User: How can a small helical binder cover exposed aromatic rings while satisfying the charged and polar groups around them? That is the problem at this site on a YpoC-like domain-containing protein from Bacillaceae.

Target: MRGPITCSIPEELKHPLFFSGEDAVISPAALQDRGIAGVNPYFAYELLYWNGLNGYRPWEADQLSLVEIFSHWKRINQKAGLLFSDRKAEDACIYMIEGLSLFFSALFWLNNKPVSLKNWEAAIESFPFKPVNTSDRLSFIFFRPGLYHSYVQLAELFAELEKLYYKKEILSKKTSKHQA

Starting binder: MRSLWRRVKRHLRRIHRDLRRARDAEAAFEEFLREHPGMARYLESLSDEEFDEPGERFIEELAELLEEYLRARSR

Computed backbone of the complex, before any changes:
């Protein structure tokens, strides 16, 4: 496949914060280097997966993609923080939406699942690796991503998730070391 | 045991006096929480200290949300 792919937005990814129409266009650049999906479109790997198309599946791969997500979040956090500090909350919304997409990707992939926004509260309830009270904190952020409190909560969620990532890595290492 | 409205009301600043005294503010807040159950659970999970974020920005934001909701209910 050489040109952009147009596909429908599956029920698993329908959410007005991330998609405004019925279709998404996935550029070849978004597919080429196993990088993190950017802001257009959000959830590019899941778009392929839920449409039954071939593509990279970071939730089934090694966990190096989470390190890239945390790095990307640091840049977004810096921008959003400055905007909130200057009381430019409306300008910060685009960075909050991008941060939400990255957090969902990191959270679900850490638990070896593709992102699904359909019934995400129930899905998260079953996850072994998640921050405390993740679902309720995310519900607040989704309600008003342009609030400073939402920014504080998202930044805390990311910090907690990053700690869980390294804890999971340590546990994996210990389990491998005790096997023959 | 205590209603969530009473907890929020305690943290409102003096400049939000009209909201604290509005006759239908409690009923409107309870209706808002029923429409947003995740928000309700989140707010219930907070300690009183967590409502007092530095610079009182969280309480200011909550007060603005409630005033917005009350205006939307008006006919």
């Amino acid at each position: 496949m050489r040109g952009p792919i147009t596909c429908s937005i599956p029920e698993e990814l329908k959410h007005p914060l991330f998609f405004s129409g019925e279709d998404a266009v996935i550029s070849p650049a978004a597919l080429q280097d196993r990088g993190i999906a950017g802001v257009n479109p959000y959830f590019a790997y899941e778009l392929l997966y839920w449409n039954g198309l071939n593509g990279y599946r970071p939730w089934e791969a090694d966990q190096l993609s989470l390190v890239e997500i945390f790095s990307h979040w640091k840049r977004i956090n810096q921008k959003a923080g400055l905007l909130f500090s200057d009381r430019k909350a409306e300008d910060a919304c685009i960075y909050m939406i991008e941060g939400l997409s990255l957090f969902f990707s990191a959270l679900f992939w850490l638990n070896n699942k593709p992102v699904s926004l359909k019934n995400w509260e129930a899905a998260i309830e079953s996850f072994p690796f998640k921050p405390v009270n993740t679902s309720d904190r995310l519900s607040f952020i989704f309600f008003r991503p342009g609030l400073y409190h939402s920014y504080v909560q998202l930044a805390e969620l990311f910090a907690e998730l990053e700690k869980l990532y390294y804890k999971k890595e340590i546990l994996s290492k210990k389990t491998s070391k005790h096997q023959a | 045991m205590r209603s969530l409205w009473r907890r929020v009301k305690r943290h409102l600043r003096r400049i939000h006096r009209d909201l604290r005294r509005a006759r239908d503010a409690e009923a409107a807040f309870e209706e808002f929480l029923r429409e947003h159950p995740g928000m309700a659970r989140y707010l219930e999970s907070l300690s009183d200290e967590e409502f007092d974020e530095p610079g009182e920005r969280f309480i200011e934001e909550l007060a603005e949300l409630l005033e917005e909701y009350l205006r939307a209910r008006s006919r």

Reply: The target presents Phe140, Phe143, Leu147, Tyr148 and His149, along with charges such as Arg87, Asp136 and Arg144. Residues numbered up to 75 here are the binder's, and higher ones are the target's. Every structure and binding outcome is computed rather than measured.

User: Each trial modifies the incumbent, the best design so far. Take F32Q+L65E. Binder Phe32 and Leu65 both lie against target Phe143, and Leu65 also meets Arg144. True or false: predicted binding changes very little.

Reply: False; it deteriorates sharply, and no reliable pose emerges. Two polar replacements probably cover the Phe143 ring poorly.

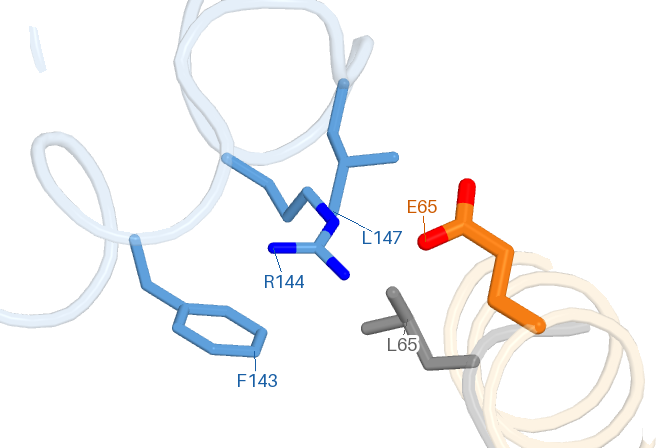
L65E overlaid on the earlier pose near Phe143, Arg144 and Leu147, with the old side chain gray, the new one orange and target residues blue. These views use one predicted model apiece and draw its polar contacts as dashes; the text follows the consensus of the predictions, so the two can differ.

User: Does R41F+L65Y+E68R improve binding? Binder Arg41 and Glu68 form salt bridges with Asp136 and Arg144 respectively, while Leu65 touches Phe143 and Arg144.

Reply: No, a large predicted regression, with the placement uncertain. Neither salt bridge can survive these substitutions, and Arg68 may repel Arg144.

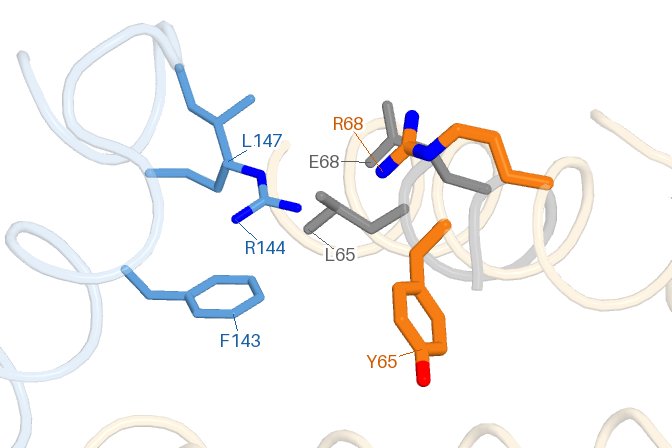
L65Y and E68R overlaid on the earlier pose near target Phe143, Arg144 and Leu147.

User: Could you check whether Y42F+E53Q+R57A makes a stronger partner? Tyr42 rests on target Asp136, Arg137, Phe140, His149 and Gln153. It and Glu53 hydrogen-bond to His149, while Arg57 lies against Arg87 and Tyr148.

Reply: No, a much weaker one is predicted, without a dependable pose. Removing the repulsion between Arg57 and Arg87 may not make up for lost packing and altered hydrogen bonding.

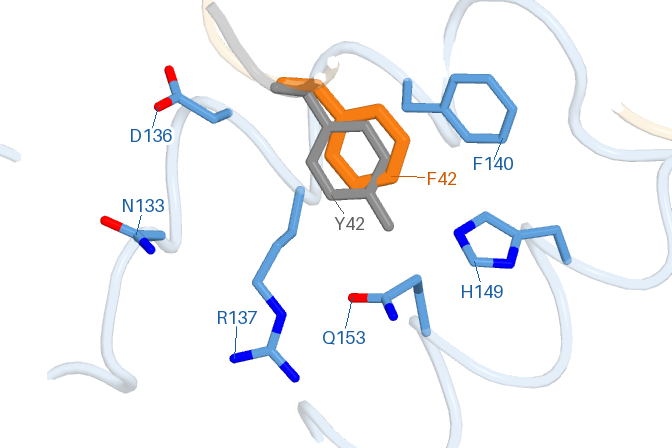
Y42F with target Asp136, Arg137, Phe140, His149 and Gln153.

User: What verdict would you give E61T+E68K? Glu61 touches Leu147 and Tyr148 and hydrogen-bonds to the target backbone at Tyr148 and His149. Glu68 pairs with Arg144.

Reply: Unfavourable; predicted binding drops steeply and the docking becomes unclear. Threonine probably cannot replace a carboxylate at those backbone groups, and lysine brings a like charge toward Arg144.

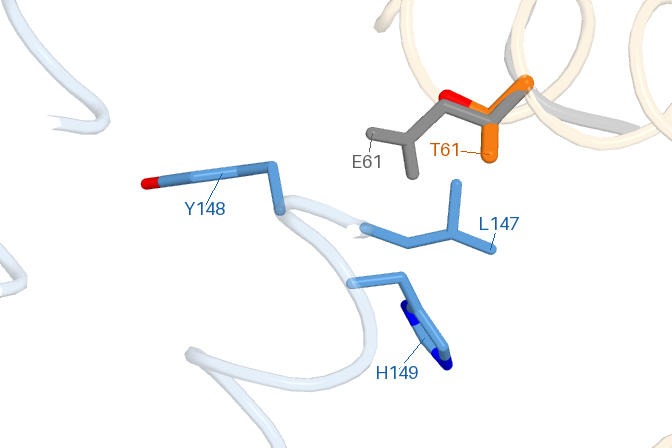
E61T overlaid on the earlier pose beside target Leu147, Tyr148 and His149.

User: In E53Q+E61F, the original glutamates hydrogen-bond to His149 and to the Tyr148–His149 backbone respectively. True or false: binding hardly changes.

Reply: False; modelled binding deteriorates greatly, with no trustworthy pose. Phenylalanine cannot supply those backbone hydrogen bonds, though Gln53 may also contribute.

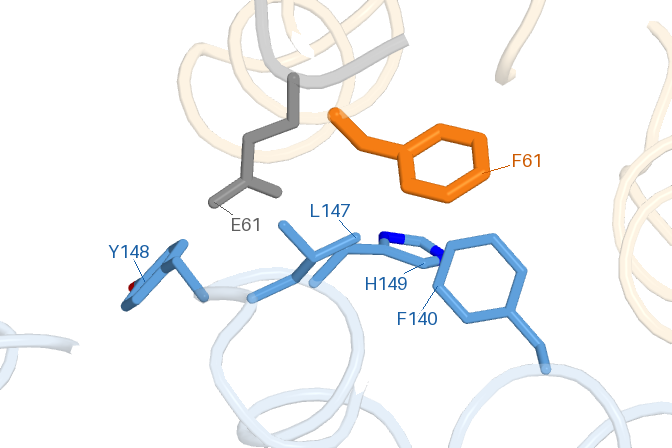
E61F overlaid on the earlier pose near target Phe140, Leu147, Tyr148 and His149.

User: Is Y42M+F51A+F58I an improvement? Tyr42 and Phe58 both contact target Phe140 and His149, while binder loop residue Phe51 has no steady target contact.

Reply: No, a predicted regression, and the pose is doubtful. Losing two rings may leave that patch less well covered, and Ala51 could affect the binder's own packing.

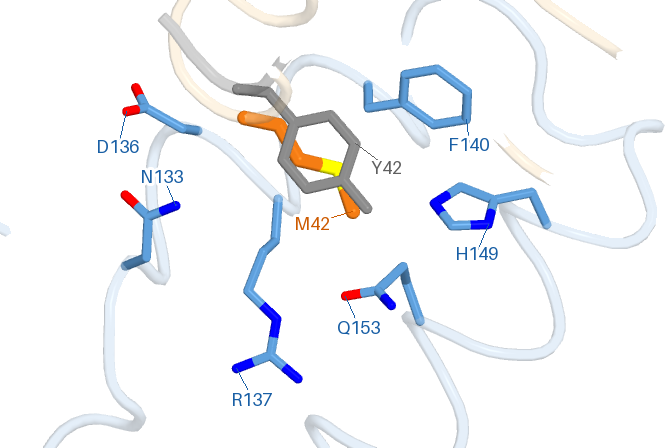
Y42M overlaid on the earlier pose near target Asp136, Arg137, Phe140, His149 and Gln153.

User: Would Y42W+R57H make a stronger partner? Tyr42 spans the patch from Asp136 to Gln153, and Arg57 sits against Tyr148 and the like-charged Arg87.

Reply: Yes, a stronger one is predicted, and it becomes the incumbent. His57 keeps both neighbours and hydrogen-bonds to Arg87, plausibly relieving repulsion. Trp42 touches only His149, and the interface shifts: binder His36 gains Phe140, Pro37 gains Asp136 and Met39 gains His149. Phe32 and Met39 leave Phe143, and Ser45 loses its hydrogen bond to Asn133. Neither mutation can be credited alone.

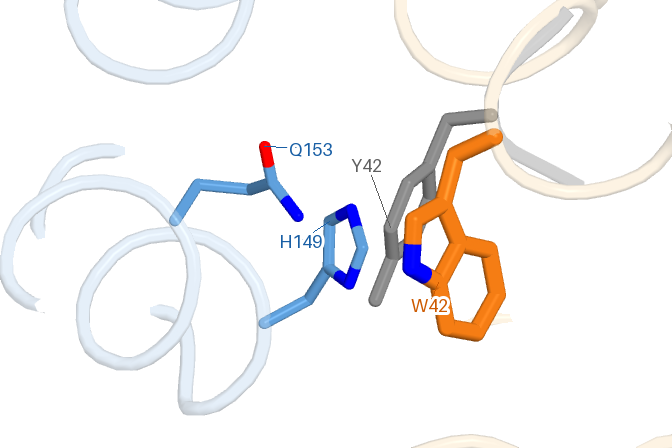
Y42W near target His149 and Gln153, with the old binder overlaid on the new pose.

User: What is your verdict on F32V+G38S+E61D? Phe32 now rests on Phe140, Gly38 grazes Asp136, and Glu61 holds the Tyr148–His149 backbone.

Reply: Favourable; predicted binding rises greatly, and all three mutations join the incumbent. Ser38, in the binder's fourth helix, meets Arg137 and Gln153 and hydrogen-bonds to His149, as does Met39's backbone. Asp61 retains glutamate's contacts with a shorter side chain. Val32 has no steady target contact, while Leu65 gains Phe140 and loses Arg144. A closer fit around His149 may explain the gain, though the contributions cannot be separated.

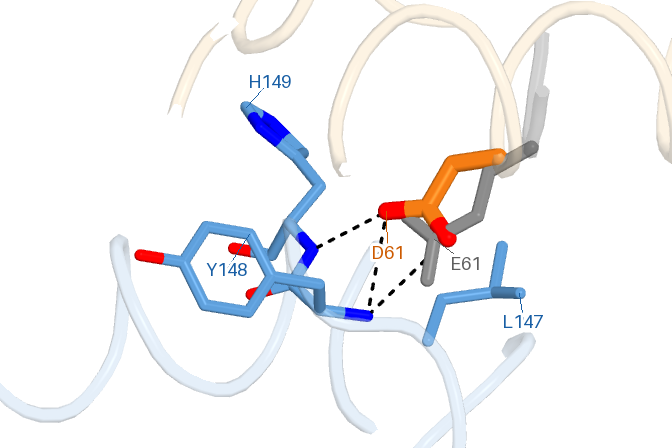
E61D beside target Leu147, Tyr148 and His149.

User: Consider E53A+E60D+L62M. Glu53 now only brushes Ser85 and Arg87, Glu60 forms a salt bridge with Arg87, and Leu62 has no steady target contact. True or false: binding barely changes.

Reply: False; predicted binding deteriorates. Asp60 keeps the bridge, Ala53 and Met62 make no lasting target contact, and Trp42 gains Tyr148. These contacts do not explain the decline.

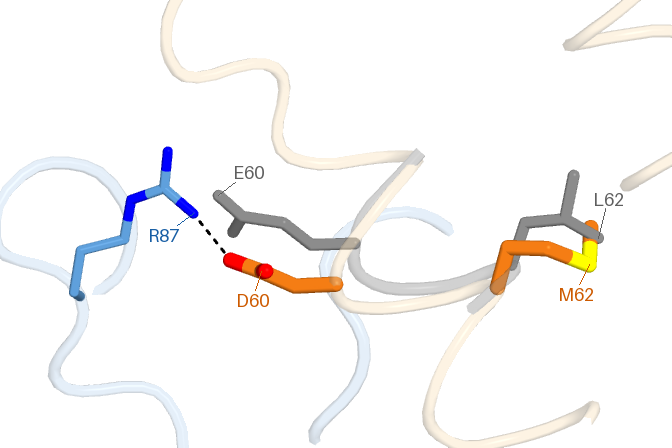
E60D and L62M with target Arg87.

User: Does M39L+D52E+E60D improve binding? Met39 lies on Phe140 and His149, with a backbone hydrogen bond to the latter. Loop residue Asp52 has no steady target contact, and Glu60 pairs with Arg87.

Reply: No, a large predicted regression. Leu39 keeps the packing but not the hydrogen bond, Glu52 stays uninvolved, and Asp60 scarcely reaches Arg87. Ser38 loses Gln153 and its bond to His149, and His57 its bond to Arg87. The polar network seems to loosen, although aspartate managed the bridge in the previous trial.

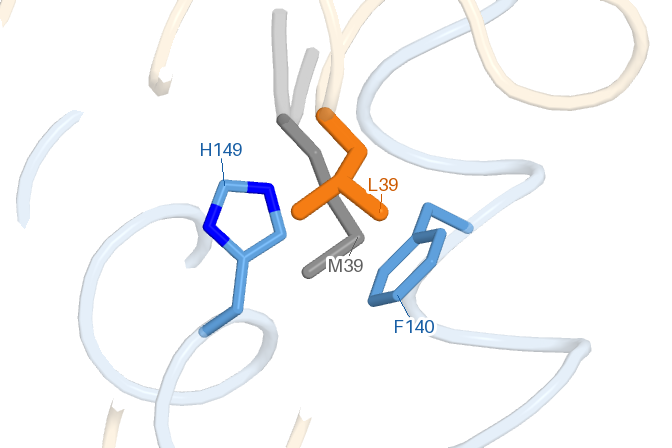
M39L beside target Phe140 and His149.

User: Could you check P54L+E60D+R75Q for a stronger partner? Pro54 grazes Tyr148, Glu60 pairs with Arg87, and the binder's terminal Arg75 has no steady target contact.

Reply: A much weaker one is predicted, with no convincing pose. Replacing proline could reshape the start of the fifth helix. Asp60 has now appeared in three poorer variants, but never alone.

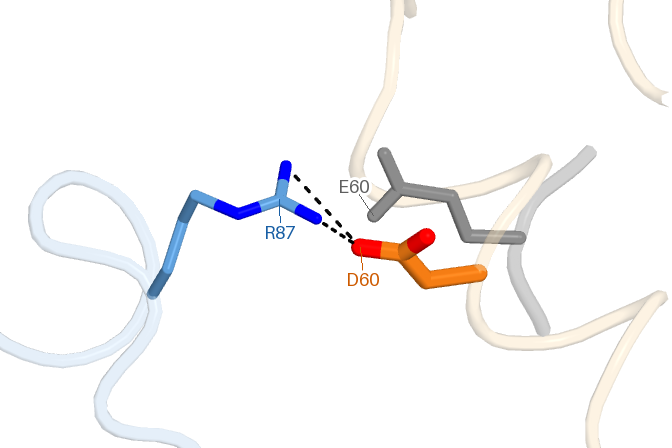
E60D with target Arg87.

User: What verdict does R41E+P54I+F58R get? Arg41 touches Asn133 and pairs with Asp136. Pro54 and Phe58 just brush Tyr148 and His149 respectively.

Reply: Unfavourable; computed binding falls a long way, leaving the placement unresolved. Glu41 probably turns attraction to Asp136 into repulsion, and the other two mutations may disturb the fifth helix.

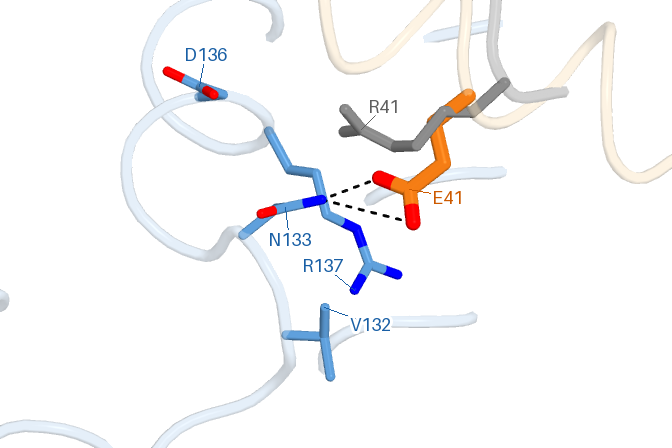
R41E near target Val132, Asn133, Asp136 and Arg137.

User: In M39H+W42Y+H57R, Met39 covers Phe140 and His149, Trp42 touches His149, and His57 meets Tyr148 and hydrogen-bonds to Arg87. True or false: little changes.

Reply: False; predicted binding deteriorates severely, and no pose is secure. This reverses the earlier pair of mutations, plausibly restoring repulsion with Arg87, but polar His39 may also suit Phe140 poorly.

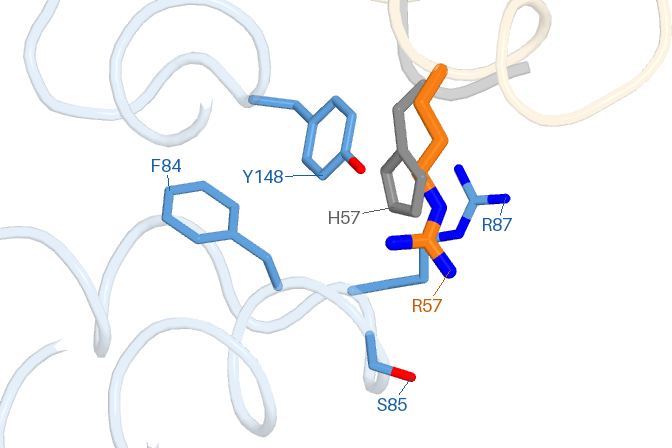
H57R near target Phe84, Ser85, Arg87 and Tyr148.

User: Is F58Y+L65V an improvement? Phe58 skims His149, while Leu65 contacts Phe140, Phe143 and Leu147.

Reply: No, a predicted regression. Tyr58 has no steady target contact, Val65 reaches only Phe143, and Ser38 loses Gln153. Valine is probably too short to span the hydrophobic patch, though its effect is not isolated.

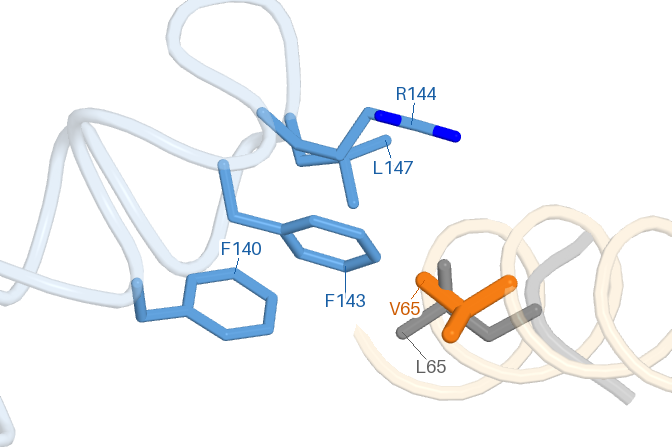
L65V beside target Phe140, Phe143, Arg144 and Leu147.

User: Would M39S+W42M+E53H make a stronger partner? Met39 and Trp42 both meet His149, Met39 also covers Phe140, and Glu53 grazes Ser85 and Arg87.

Reply: No, a far weaker one is expected, and its pose is uncertain. Smaller side chains at 39 and 42 probably remove too much cover from the target's rings.

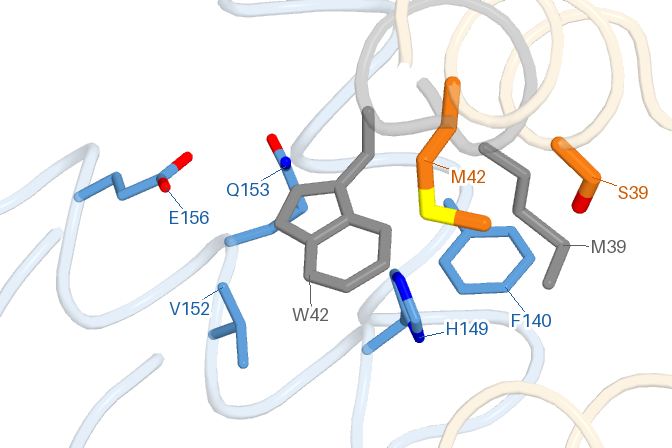
W42M and M39S near target Phe140, His149, Val152, Gln153 and Glu156.

User: What verdict would you give H11A+M39L? His11, in the binder's first helix, has no steady target contact. Met39 lies on Phe140 and His149 and bonds to the latter through its backbone.

Reply: Neutral; predicted binding is flat, so the incumbent stays. Ala11 remains uninvolved, and Leu39 preserves methionine's contacts. Ser38 adds a backbone bond to His149 and Trp42 gains Tyr148. Meanwhile, Glu60 loses its salt bridge, and Asp61 loses its Tyr148 packing and its bond to the His149 backbone. Leucine seems tolerable, so it probably does not explain the M39L+D52E+E60D decline by itself.

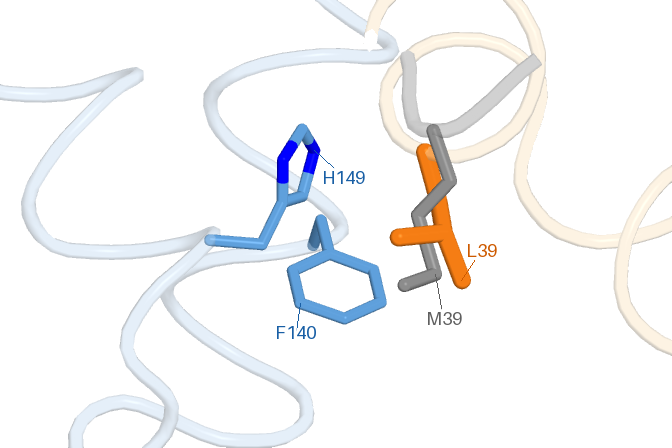
M39L with target Phe140 and His149.

User: Which design is best overall?

Reply: The one carrying F32V+G38S+Y42W+R57H+E61D. It is predicted to bind far better than the start, with a confidently modelled interface.

Final binder: MRSLWRRVKRHLRRIHRDLRRARDAEAAFEEVLREHPSMARWLESLSDEEFDEPGEHFIEDLAELLEEYLRARSR

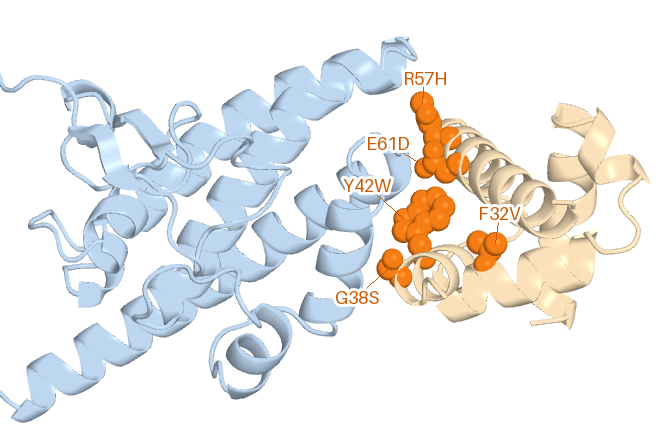
The final complex, with the target pale blue, the binder pale orange and the side chains that differ from the start as orange spheres.

User: What does this target want from a binder?

Reply: The predictions favour hydrophobic cover held in place by polar contacts. Binder position 39 suits methionine or leucine against target Phe140 and His149, and position 65 suits leucine across Phe140, Phe143 and Leu147, with His36 also covering both phenylalanines. Around target His149, they favour a small hydrogen-bonding serine at 38, tryptophan at 42 and a carboxylate at 61, aspartate in the best design, for the Tyr148–His149 backbone. At the edges, Arg41 complements Asp136, Glu68 complements Arg144, and His57 and Glu60 engage Arg87.

They disfavour like charges facing those target residues, small or polar side chains at 39 and 65, and losing the carboxylate at 61. Because every trial combines mutations, these preferences for individual positions remain inferences.